Target, a riboflavin biosynthesis protein from Bacilli: MEILEFNDELKFDEELILVLGYFDGLHRGHQSLFTEAKKIAAVLNLKIAVFTFPEKPTLTFNKFEPEMLLKLTSDEKRADLFAENGVDYLVFKDFTSNFAHQTSTEFAESVVKRFNPKVVITGFDYTTGSDMKNLKSTEDYRVVIMPEKADEHGKISSTRIRKAVEEGDIAQANELLGYSYETRGLVVHGFARGRQLGYPTANLVIKDYVHLPAVGVYTCDVIFAGERHRGFASIGYNDTFNGTEKTVEVHIFDFNGEIYGEKLTVLWLDKIRDMIKFDGIDQLIKQMKEDEQIARDFKA

Starting minibinder, 81 residues: MITEEEDELLYELSEFYMEFEGLVSTRHLVLNYFRDLYEKNPEELLEFMEDFAKEHKNSPNYEEFMELIKELKKLVEKKER

Folding the sequences together gives this model.
Amino acid sequence: MEILEFNDELKFDEELILVLGYFDGLHRGHQSLFTEAKKIAAVLNLKIAVFTFPEKPTLTFNKFEPEMLLKLTSDEKRADLFAENGVDYLVFKDFTSNFAHQTSTEFAESVVKRFNPKVVITGFDYTTGSDMKNLKSTEDYRVVIMPEKADEHGKISSTRIRKAVEEGDIAQANELLGYSYETRGLVVHGFARGRQLGYPTANLVIKDYVHLPAVGVYTCDVIFAGERHRGFASIGYNDTFNGTEKTVEVHIFDFNGEIYGEKLTVLWLDKIRDMIKFDGIDQLIKQMKEDEQIARDFKA
Amino acid sequence: MITEEEDELLYELSEFYMEFEGLVSTRHLVLNYFRDLYEKNPEELLEFMEDFAKEHKNSPNYEEFMELIKELKKLVEKKER
């Protein structure tokens, strides 16, 4: 897959399939567009291009709030998902106010035609230009508008998945995504003195603007050094004065190595429970043994 | 409200506790319990840690743990003033 910038020099000499959208999470509804794109590509012997944005367009239209930076995937995961879905060219354009002021007709002329498309594929809710119109077929290309994907509870959408993640319903999020929700982090010492007693947990620093699950205790798998391990994770708050930032801690079962400085991928599998206040240490220890057993016994 | 100094000490105490007990857990779980106890009754946490230490006198890290308990004792005594 080639990753390209949309600029005045960008040119495609061959006909291709163009897929339009932002695709936050690249969930099962989004994947249906790429399933159709791959079917058409096989019949017509064409490559697949995506035209998209590095950041969500909502940042350009709305008063800034910091949570607007949050996405369902890291930039790296989003690119991996595009590649896994058969994309040959991933083309980025900054979504500026000048770009946003184009009409649907201007978008078709200045953007769509630049890809030399035979077929253009969009979701049912995709509109173009300041006039908010659906892209229309021309003599040069056919527009395929994919129907809404839904399950028994309604539309499969990034908003629904985001709510599930924020509520800690990771099983629901994973079902809608078609893959395990993930967080990537760097293993660091805690904010304490960094003493070496043993290695009971991994403290993660998350640099990506990705939604974290709710505070609680979770079954997870952990990927590092190309190997997948079972463990469990807790999400808590940094508890000095404000306690407003979530912290992620992971225990990797049956692992006794030092991993400070390693990059981990946490695959969230299921929520075990909320945080509980305990009347005594014996109740805490009993609950922790139950948490371990639940995580070890979990079958994806 | 727990100060940054107090919380760093509770963090380290939770790590020693988990190590000596051989607990399979994340520190959030033990630390949250110690935070709650310290806020409600810091003397009770100190007594718990002192009694716990008596059971681990032969631990490789016993002396370092006792240093942390001495720090906890100083903080508990300051809270009464």
């Amino acid at each position: 897959m080639e990753i390209l910038e949309f600029n005045d020099e960008l040119k495609f000499d061959e006909e291709l399939i163009l897929v339009l959208g932002y695709f936050d999470g690249l969930h099962r509804g989004h994947q249906s567009l790429f399933t159709e794109a791959k079917k058409i590509a096989a019949v017509l012997n064409l490559k697949i291009a995506v035209f998209t944005f590095p950041e969500k367009p909502t940042l350009t239209f709305n008063k800034f709030e910091p949570e607007m930076l949050l996405k369902l995937t890291s930039d790296e995961k989003r690119a991996d998902l595009f590649a896994e879905n058969g994309v040959d060219y991933l083309v980025f354009k900054d979504f500026t106010s000048n770009f946003a002021h184009q009409t649907s007709t201007e978008f078709a002329e200045s953007v769509v035609k630049r890809f030399n498309p035979k077929v253009v594929i969009t979701g049912f809710d995709y509109t173009t230009g300041s006039d908010m119109k659906n892209l229309k077929s021309t003599e040069d290309y056919r527009v395929v508008i994919m129907p809404e994907k839904a399950d028994e509870h309604g539309k499969i959408s990034s908003t629904r998945i985001r709510k599930a993640v924020e509520e800690g319903d990771i099983a629901q999020a994973n079902e809608l995504l078609g893959y395990s929700y993930e967080t990537r982090g760097l293993v660091v010492h805690g904010f304490a003195r960094g003493r070496q007693l043993g290695y009971p947990t991994a403290n993660l620093v998350i640099k990506d603007y990705v939604h974290l699950p709710a505070v609680g205790v979770y079954t997870c798998d952990v990927i590092f050094a190309g190997e997948r391990h079972r463990g469990f994770a807790s999400i808590g708050y940094n508890d000095t004065f404000n306690g407003t930032e979530k912290t992620v801690e992971v225990h990797i079962f049956d692992f006794n190595g030092e991993i400070y400085g390693e990059k981990l991928t946490v695959l969230w599998l299921d929520k075990i429970r909320d945080m509980i206040k305990f009347d005594g240490i014996d109740q805490l220890i009993k609950q922790m043994k139950e948490d371990e057993q639940i995580a070890r016994d979990f079958k994806a | 409200m727990i100060t940054e100094e107090e919380d760093e000490l509770l963090y380290e105490l939770s790590e020693f506790y988990m190590e000596f007990e051989g607990l399979v857990s994340t520190r959030h779980l033990v630390l949250n319990y110690f935070r709650d106890l310290y806020e409600k009754n810091p003397e009770e946490l100190l007594e718990f840690m002192e009694d716990f230490a008596k059971e681990h006198k032969n631990s490789p890290n016993y002396e370092e743990f006792m240093e942390l308990i001495k720090e906890l004792k100083k903080l508990v005594e300051k809270k009464e003033r």

The site on the target spans a loop bearing Phe191, Arg193, Arg195 and Leu197, strands carrying Ser234 and Glu249, and a helix with a hydrophobic face of Ile281, Leu284, Ile285 and Met288. All structures and binding effects here are model predictions, not experimental findings. Each step tests one binder mutation against the parent sequence, the best design so far.

## Step 1: Glu19→Tyr

What does Glu19→Tyr do in the binder's first helix?

Result: It ranks about the same and is not kept. Glutamate only grazes the target's Leu197 and Gly198. Tyrosine rests against Leu197, but that nonpolar contact appears to add little.

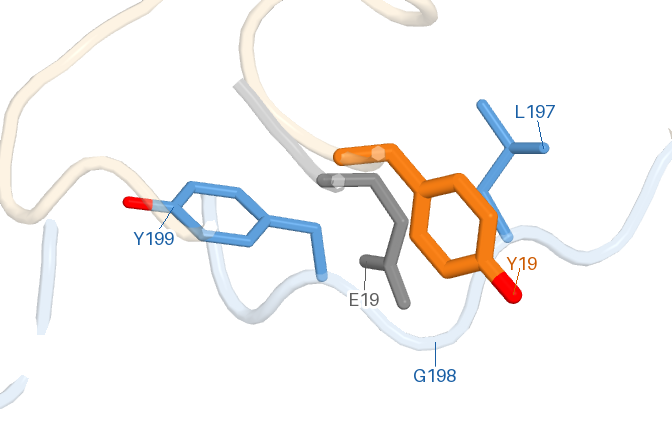
Glu19→Tyr, with the old side chain gray, the new one orange, and target residues Leu197, Gly198 and Tyr199 blue. Each close-up shows one of several predicted models, with close polar atoms joined by dashes; the text follows the consensus of the predictions, so the two can differ.

## Step 2: Lys74→Glu

Does reversing a charge in the fourth helix, Lys74→Glu, matter?

Result: Predicted binding is essentially unchanged, and the parent sequence stays. Neither residue keeps up any contact with the target, which probably explains the indifference.

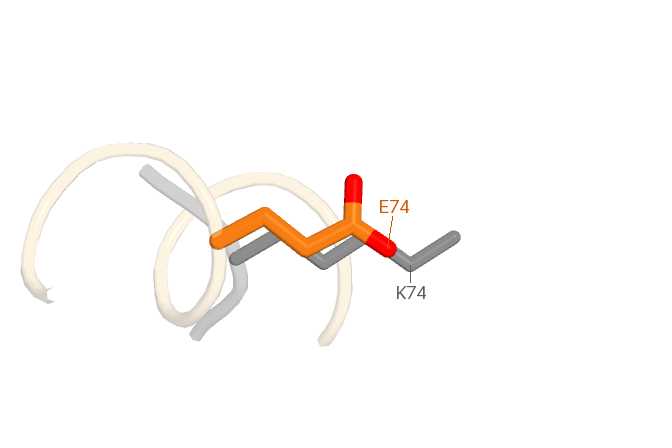
Lys74→Glu, with no target residue near enough to draw.

## Step 3: Glu71→Leu

How does Glu71→Leu, in the same helix, fare?

Result: It ranks roughly level and is set aside. Leucine gives up a salt bridge to the target's Arg193. Elsewhere, binder Ser25 gains a backbone hydrogen bond to target His251, while binder Thr26 leaves target Phe232. The bridge seems dispensable.

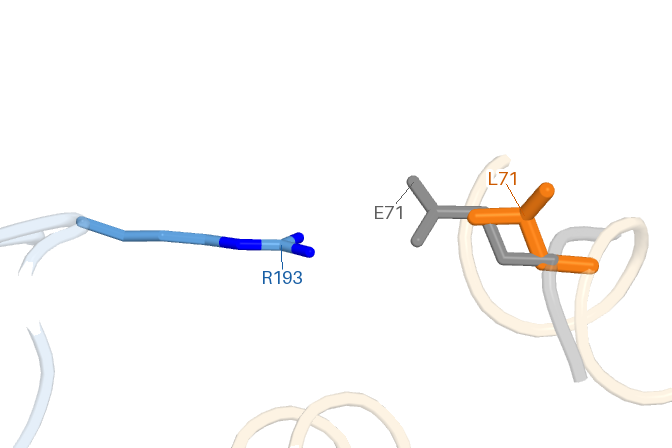
Glu71→Leu beside the target's Arg193.

## Step 4: Thr26→His

What follows from Thr26→His, in the loop before the second helix?

Result: The variant underperforms in silico and is dropped. Threonine hydrogen-bonds to the target's Ser234 and nestles against strand residues including Phe232, Glu249 and Val250. The histidine variant cannot be placed reliably, perhaps because its ring is too large for this niche.

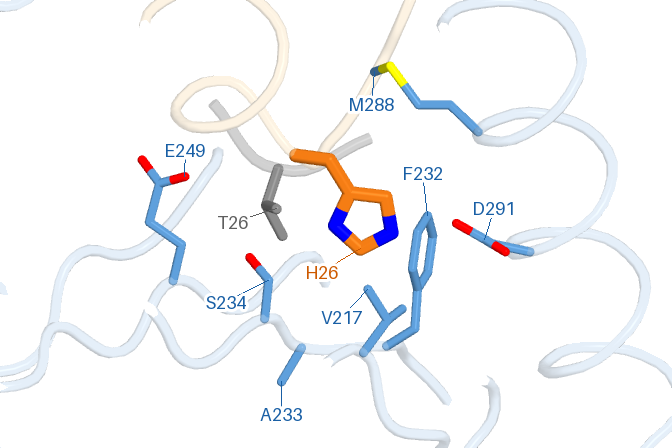
Thr26→His among target residues including Phe232, Ser234 and Glu249.

## Step 5: His28→Tyr

How does the second helix respond to His28→Tyr?

Result: The mutation is predicted to diminish binding, so histidine stays. It lies along the target's strands, hydrogen-bonding to Ser234 and Thr247. Tyrosine leaves the binding mode uncertain; its longer ring may not fit between these polar partners.

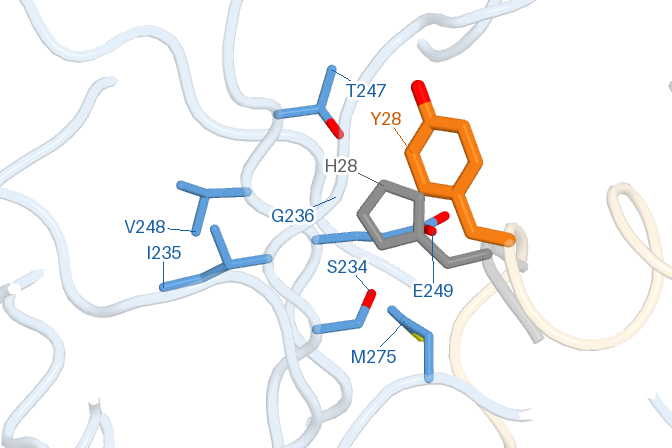
His28→Tyr near the target's Ser234, Thr247 and Glu249.

## Step 6: Tyr17→Arg

What happens with Tyr17→Arg in the first helix?

Result: It ranks far worse and is discarded. Tyrosine leans on the target's Ile281, whereas arginine yields no dependable arrangement. A charged group is probably costly to bury against this hydrophobic helix.

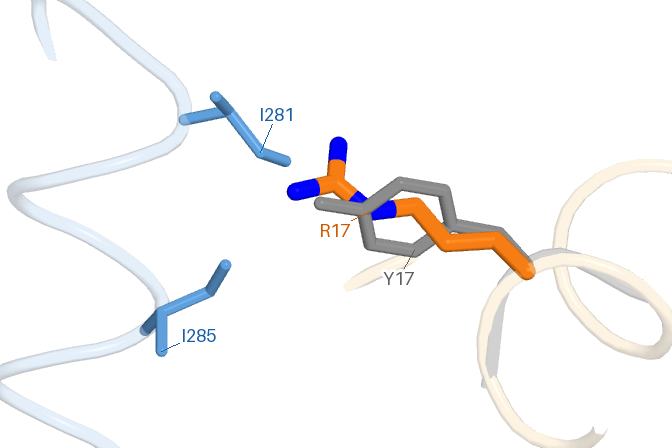
Tyr17→Arg overlaid on the parent's pose, by the target's Ile281 and Ile285.

## Step 7: Met1→Trp

Does Met1→Trp, at the binder's amino terminus, make a difference?

Result: It underperforms heavily in silico and is rejected. Methionine has no lasting contact with the target, and the variant's placement is uncertain. The contacts do not explain this loss.

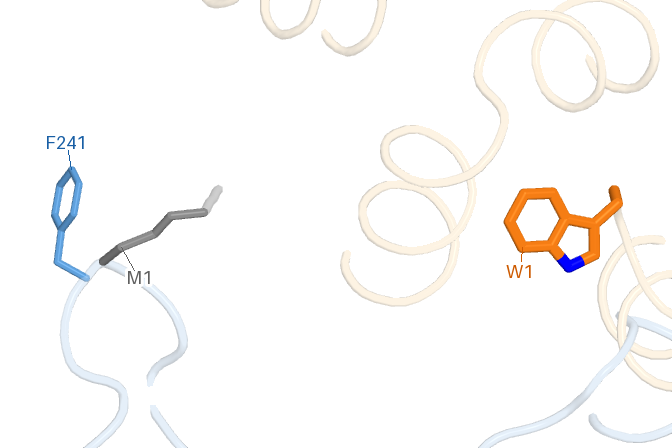
Met1→Trp overlaid on the parent's pose, with the target's Phe241.

## Step 8: Glu71→Asp

What if Glu71→Asp shortens this side chain but keeps its charge?

Result: The ranking hardly moves, and glutamate remains. The salt bridge to target Arg193 disappears, as with leucine, again suggesting it is optional. Binder Ser25 gains its backbone bond to target His251, and binder Arg27 loses its packing against target Glu249.

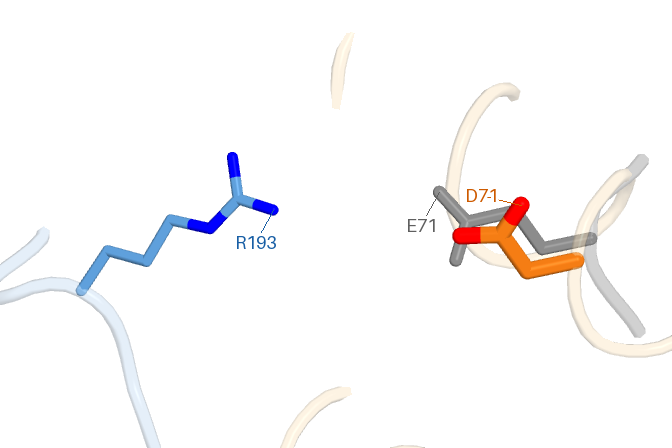
Glu71→Asp beside the target's Arg193.

## Step 9: Leu23→Asp

What is the effect of Leu23→Asp, in the loop after the first helix?

Result: This variant ranks worse and is not carried forward. Leucine lies against the target's Met288, and no trustworthy complex emerges with aspartate. A short, charged side chain likely makes a poor partner for nonpolar methionine.

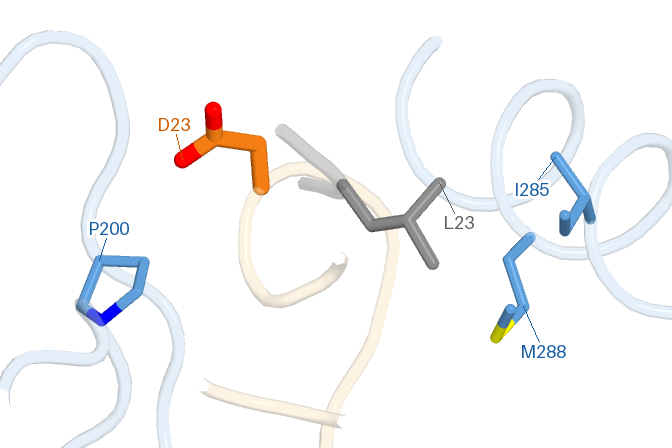
Leu23→Asp with the target's Pro200, Ile285 and Met288.

## Step 10: Glu64→Asp

How does Glu64→Asp in the fourth helix compare?

Result: It performs on a par in silico, leaving the parent sequence in place. Aspartate still touches the target's Arg195 but no longer forms a salt bridge with it. A new contact between binder Glu15 and target Tyr199 may compensate, or the bridge may matter little.

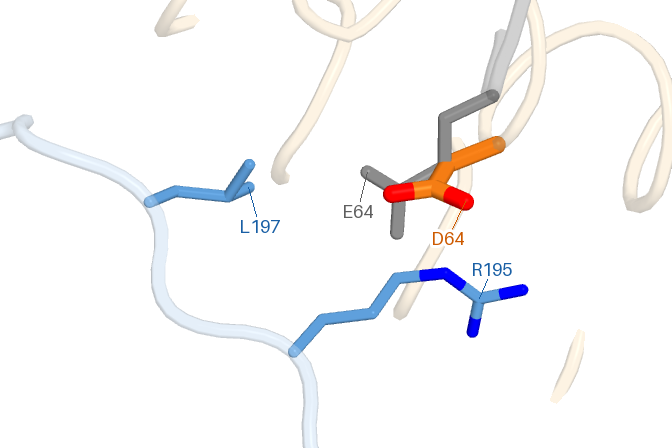
Glu64→Asp near the target's Arg195 and Leu197.

## Step 11: Arg27→Val

What does Arg27→Val do at the start of the second helix?

Result: It ranks far better and becomes the parent sequence. Arginine forms a hydrogen bond to target Asn203 and a salt bridge to target Glu249; valine retains only the backbone hydrogen bond to Glu249.

Its neighbors rearrange. Binder His28 trades its contacts with target Ser234 for another hydrogen bond to Glu249, binder Ser25 gains a backbone bond to target His251, and binder Leu29 reaches target Val217. A compact side chain plausibly lets this segment seat better, outweighing the lost polar contacts.

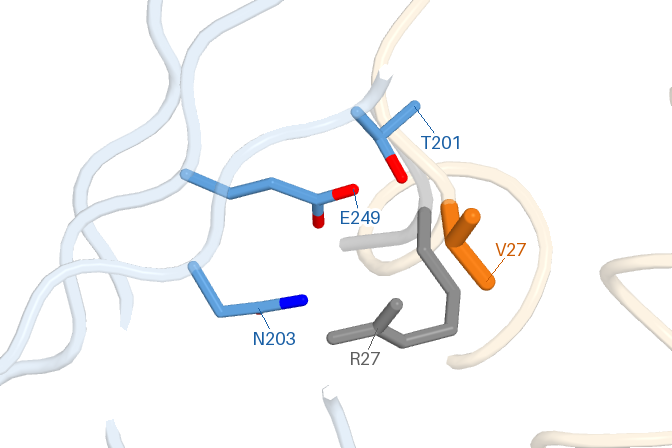
Arg27→Val with the target's Thr201, Asn203 and Glu249.

## Step 12: Leu29→Trp

With Val27 in place, how does Leu29→Trp fare in the same helix?

Result: Binding is predicted to diminish sharply, so leucine is retained. It tucks among the target's Val217, Ser234 and Met275. Tryptophan gives no convincing fit, probably because it overfills that space.

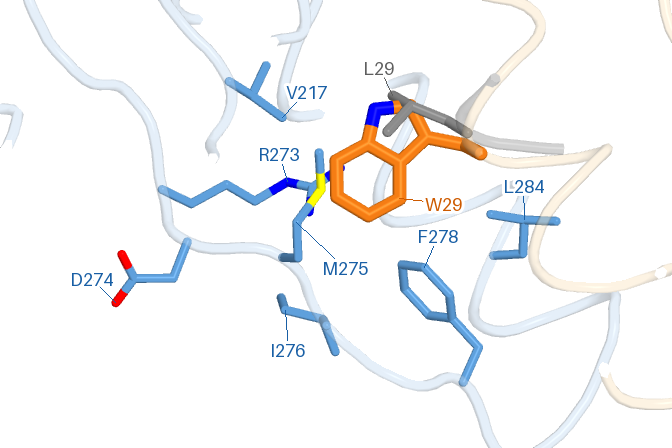
Leu29→Trp among target residues including Val217, Met275 and Phe278.

## Step 13: Tyr33→Lys

What about Tyr33→Lys, a turn further along?

Result: The variant ranks far worse and is dropped. Tyrosine covers the target's Phe278, Gly280, Ile281 and Leu284 and hydrogen-bonds to the Ile281 backbone. With lysine the complex is poorly defined; a flexible, charged chain presumably cannot replace the ring's broad surface.

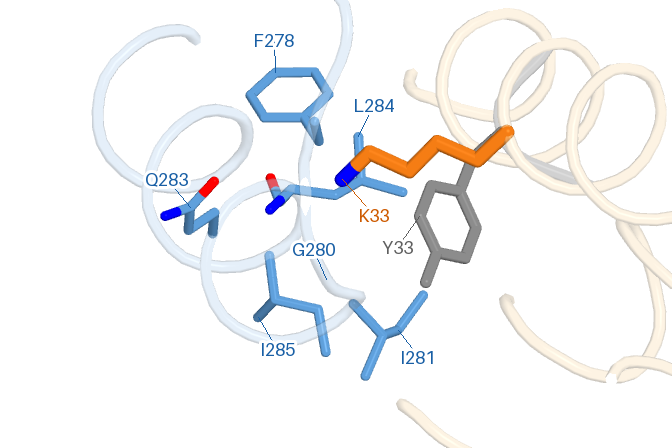
Tyr33→Lys overlaid on the parent's pose, by the target's Phe278, Ile281 and Leu284.

## Step 14: His28→Gln

What does His28→Gln change in the second helix?

Result: The ranking is about even, and histidine stays. Glutamine keeps the backbone bond to target Glu249 and exchanges histidine's other bond there for hydrogen bonds to target Ser234, Gly236 and Thr247. Binder Ser25 loses its bond to target His251. The two polar networks appear comparable.

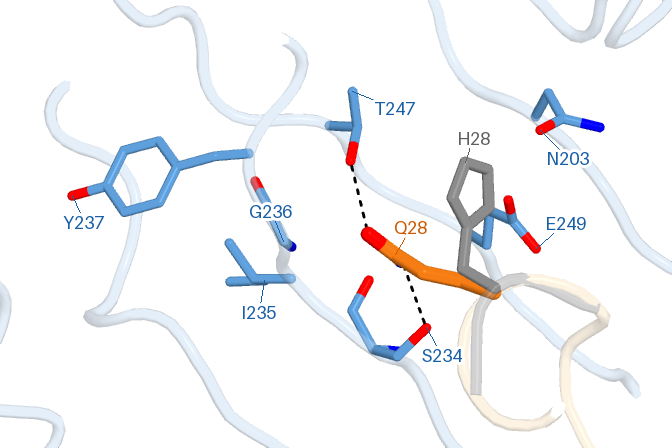
His28→Gln near the target's Ser234, Gly236, Thr247 and Glu249.

## Step 15: Val30→Phe

How does Val30→Phe, also in the second helix, turn out?

Result: It underperforms by a wide margin in silico and is not kept. Valine touches the target's Met288, while the phenylalanine variant has no reliable placement. The bulky ring may push binder and target apart.

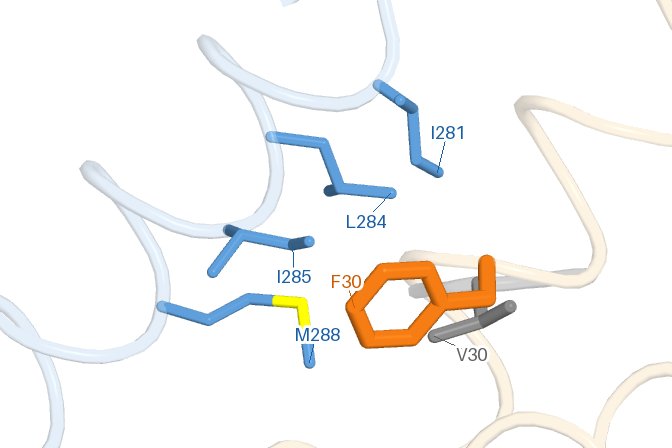
Val30→Phe overlaid on the parent's pose, by the target's Leu284, Ile285 and Met288.

## Step 16: Tyr17→Phe

What comes of removing a hydroxyl in the first helix, with Tyr17→Phe?

Result: The variant outperforms the parent sequence in silico and replaces it. Phenylalanine keeps tyrosine's contact with target Ile281 and adds Ile285. Binder Phe34 now meets Ile281, and binder Leu29 takes over from Val30 against target Met288, though binder Ser25 loses its bond to target His251. A wholly nonpolar ring seems to suit this hydrophobic face, consistent with arginine's poor showing.

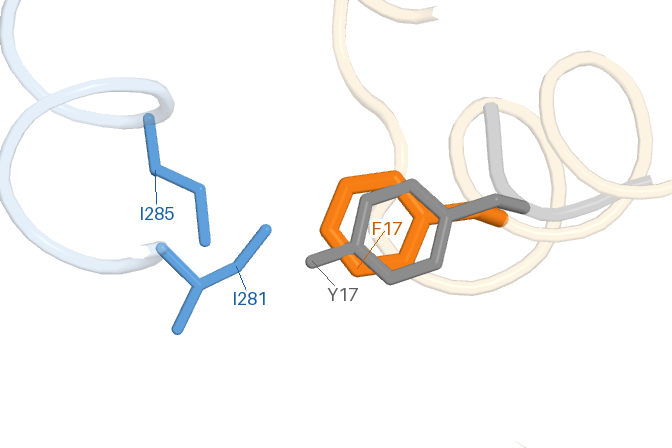
Tyr17→Phe beside the target's Ile281 and Ile285.

## What does this target want from a binder?

The best design carries Arg27→Val and Tyr17→Phe and ranks far better than the start: MITEEEDELLYELSEFFMEFEGLVSTVHLVLNYFRDLYEKNPEELLEFMEDFAKEHKNSPNYEEFMELIKELKKLVEKKER

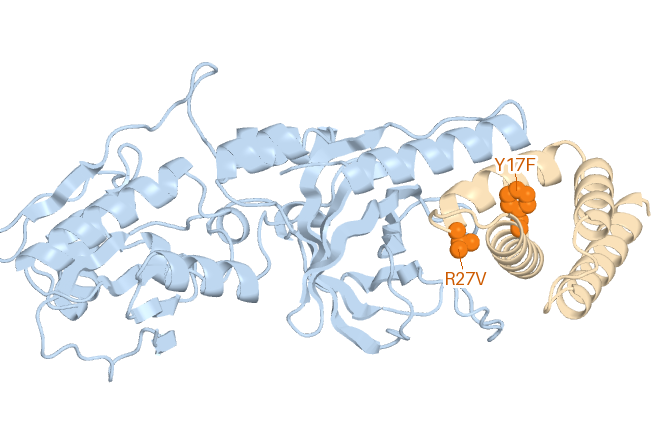
The final complex, target pale blue and binder pale orange, with Arg27→Val and Tyr17→Phe as orange spheres.

The predictions favor a closely fitted hydrophobic surface against the target's Ile281 to Met288 helix: phenylalanine at binder position 17, tyrosine at 33, leucine at 23 and 29, and small valine at 30. Along the target's strands, they favor threonine at binder position 26, valine over arginine at 27, and a medium-sized hydrogen-bonding residue, histidine or glutamine, at 28.

The salt bridges from binder Glu64 and Glu71 appear individually expendable. Binder Tyr11 and Glu12 also contact the target's Phe191 to Arg195 loop, but their importance is untested. The predictions argue against the charged replacements tried at binder positions 17, 23 and 33, larger rings at 26, 28, 29 and 30, and, for unexplained reasons, tryptophan at position 1.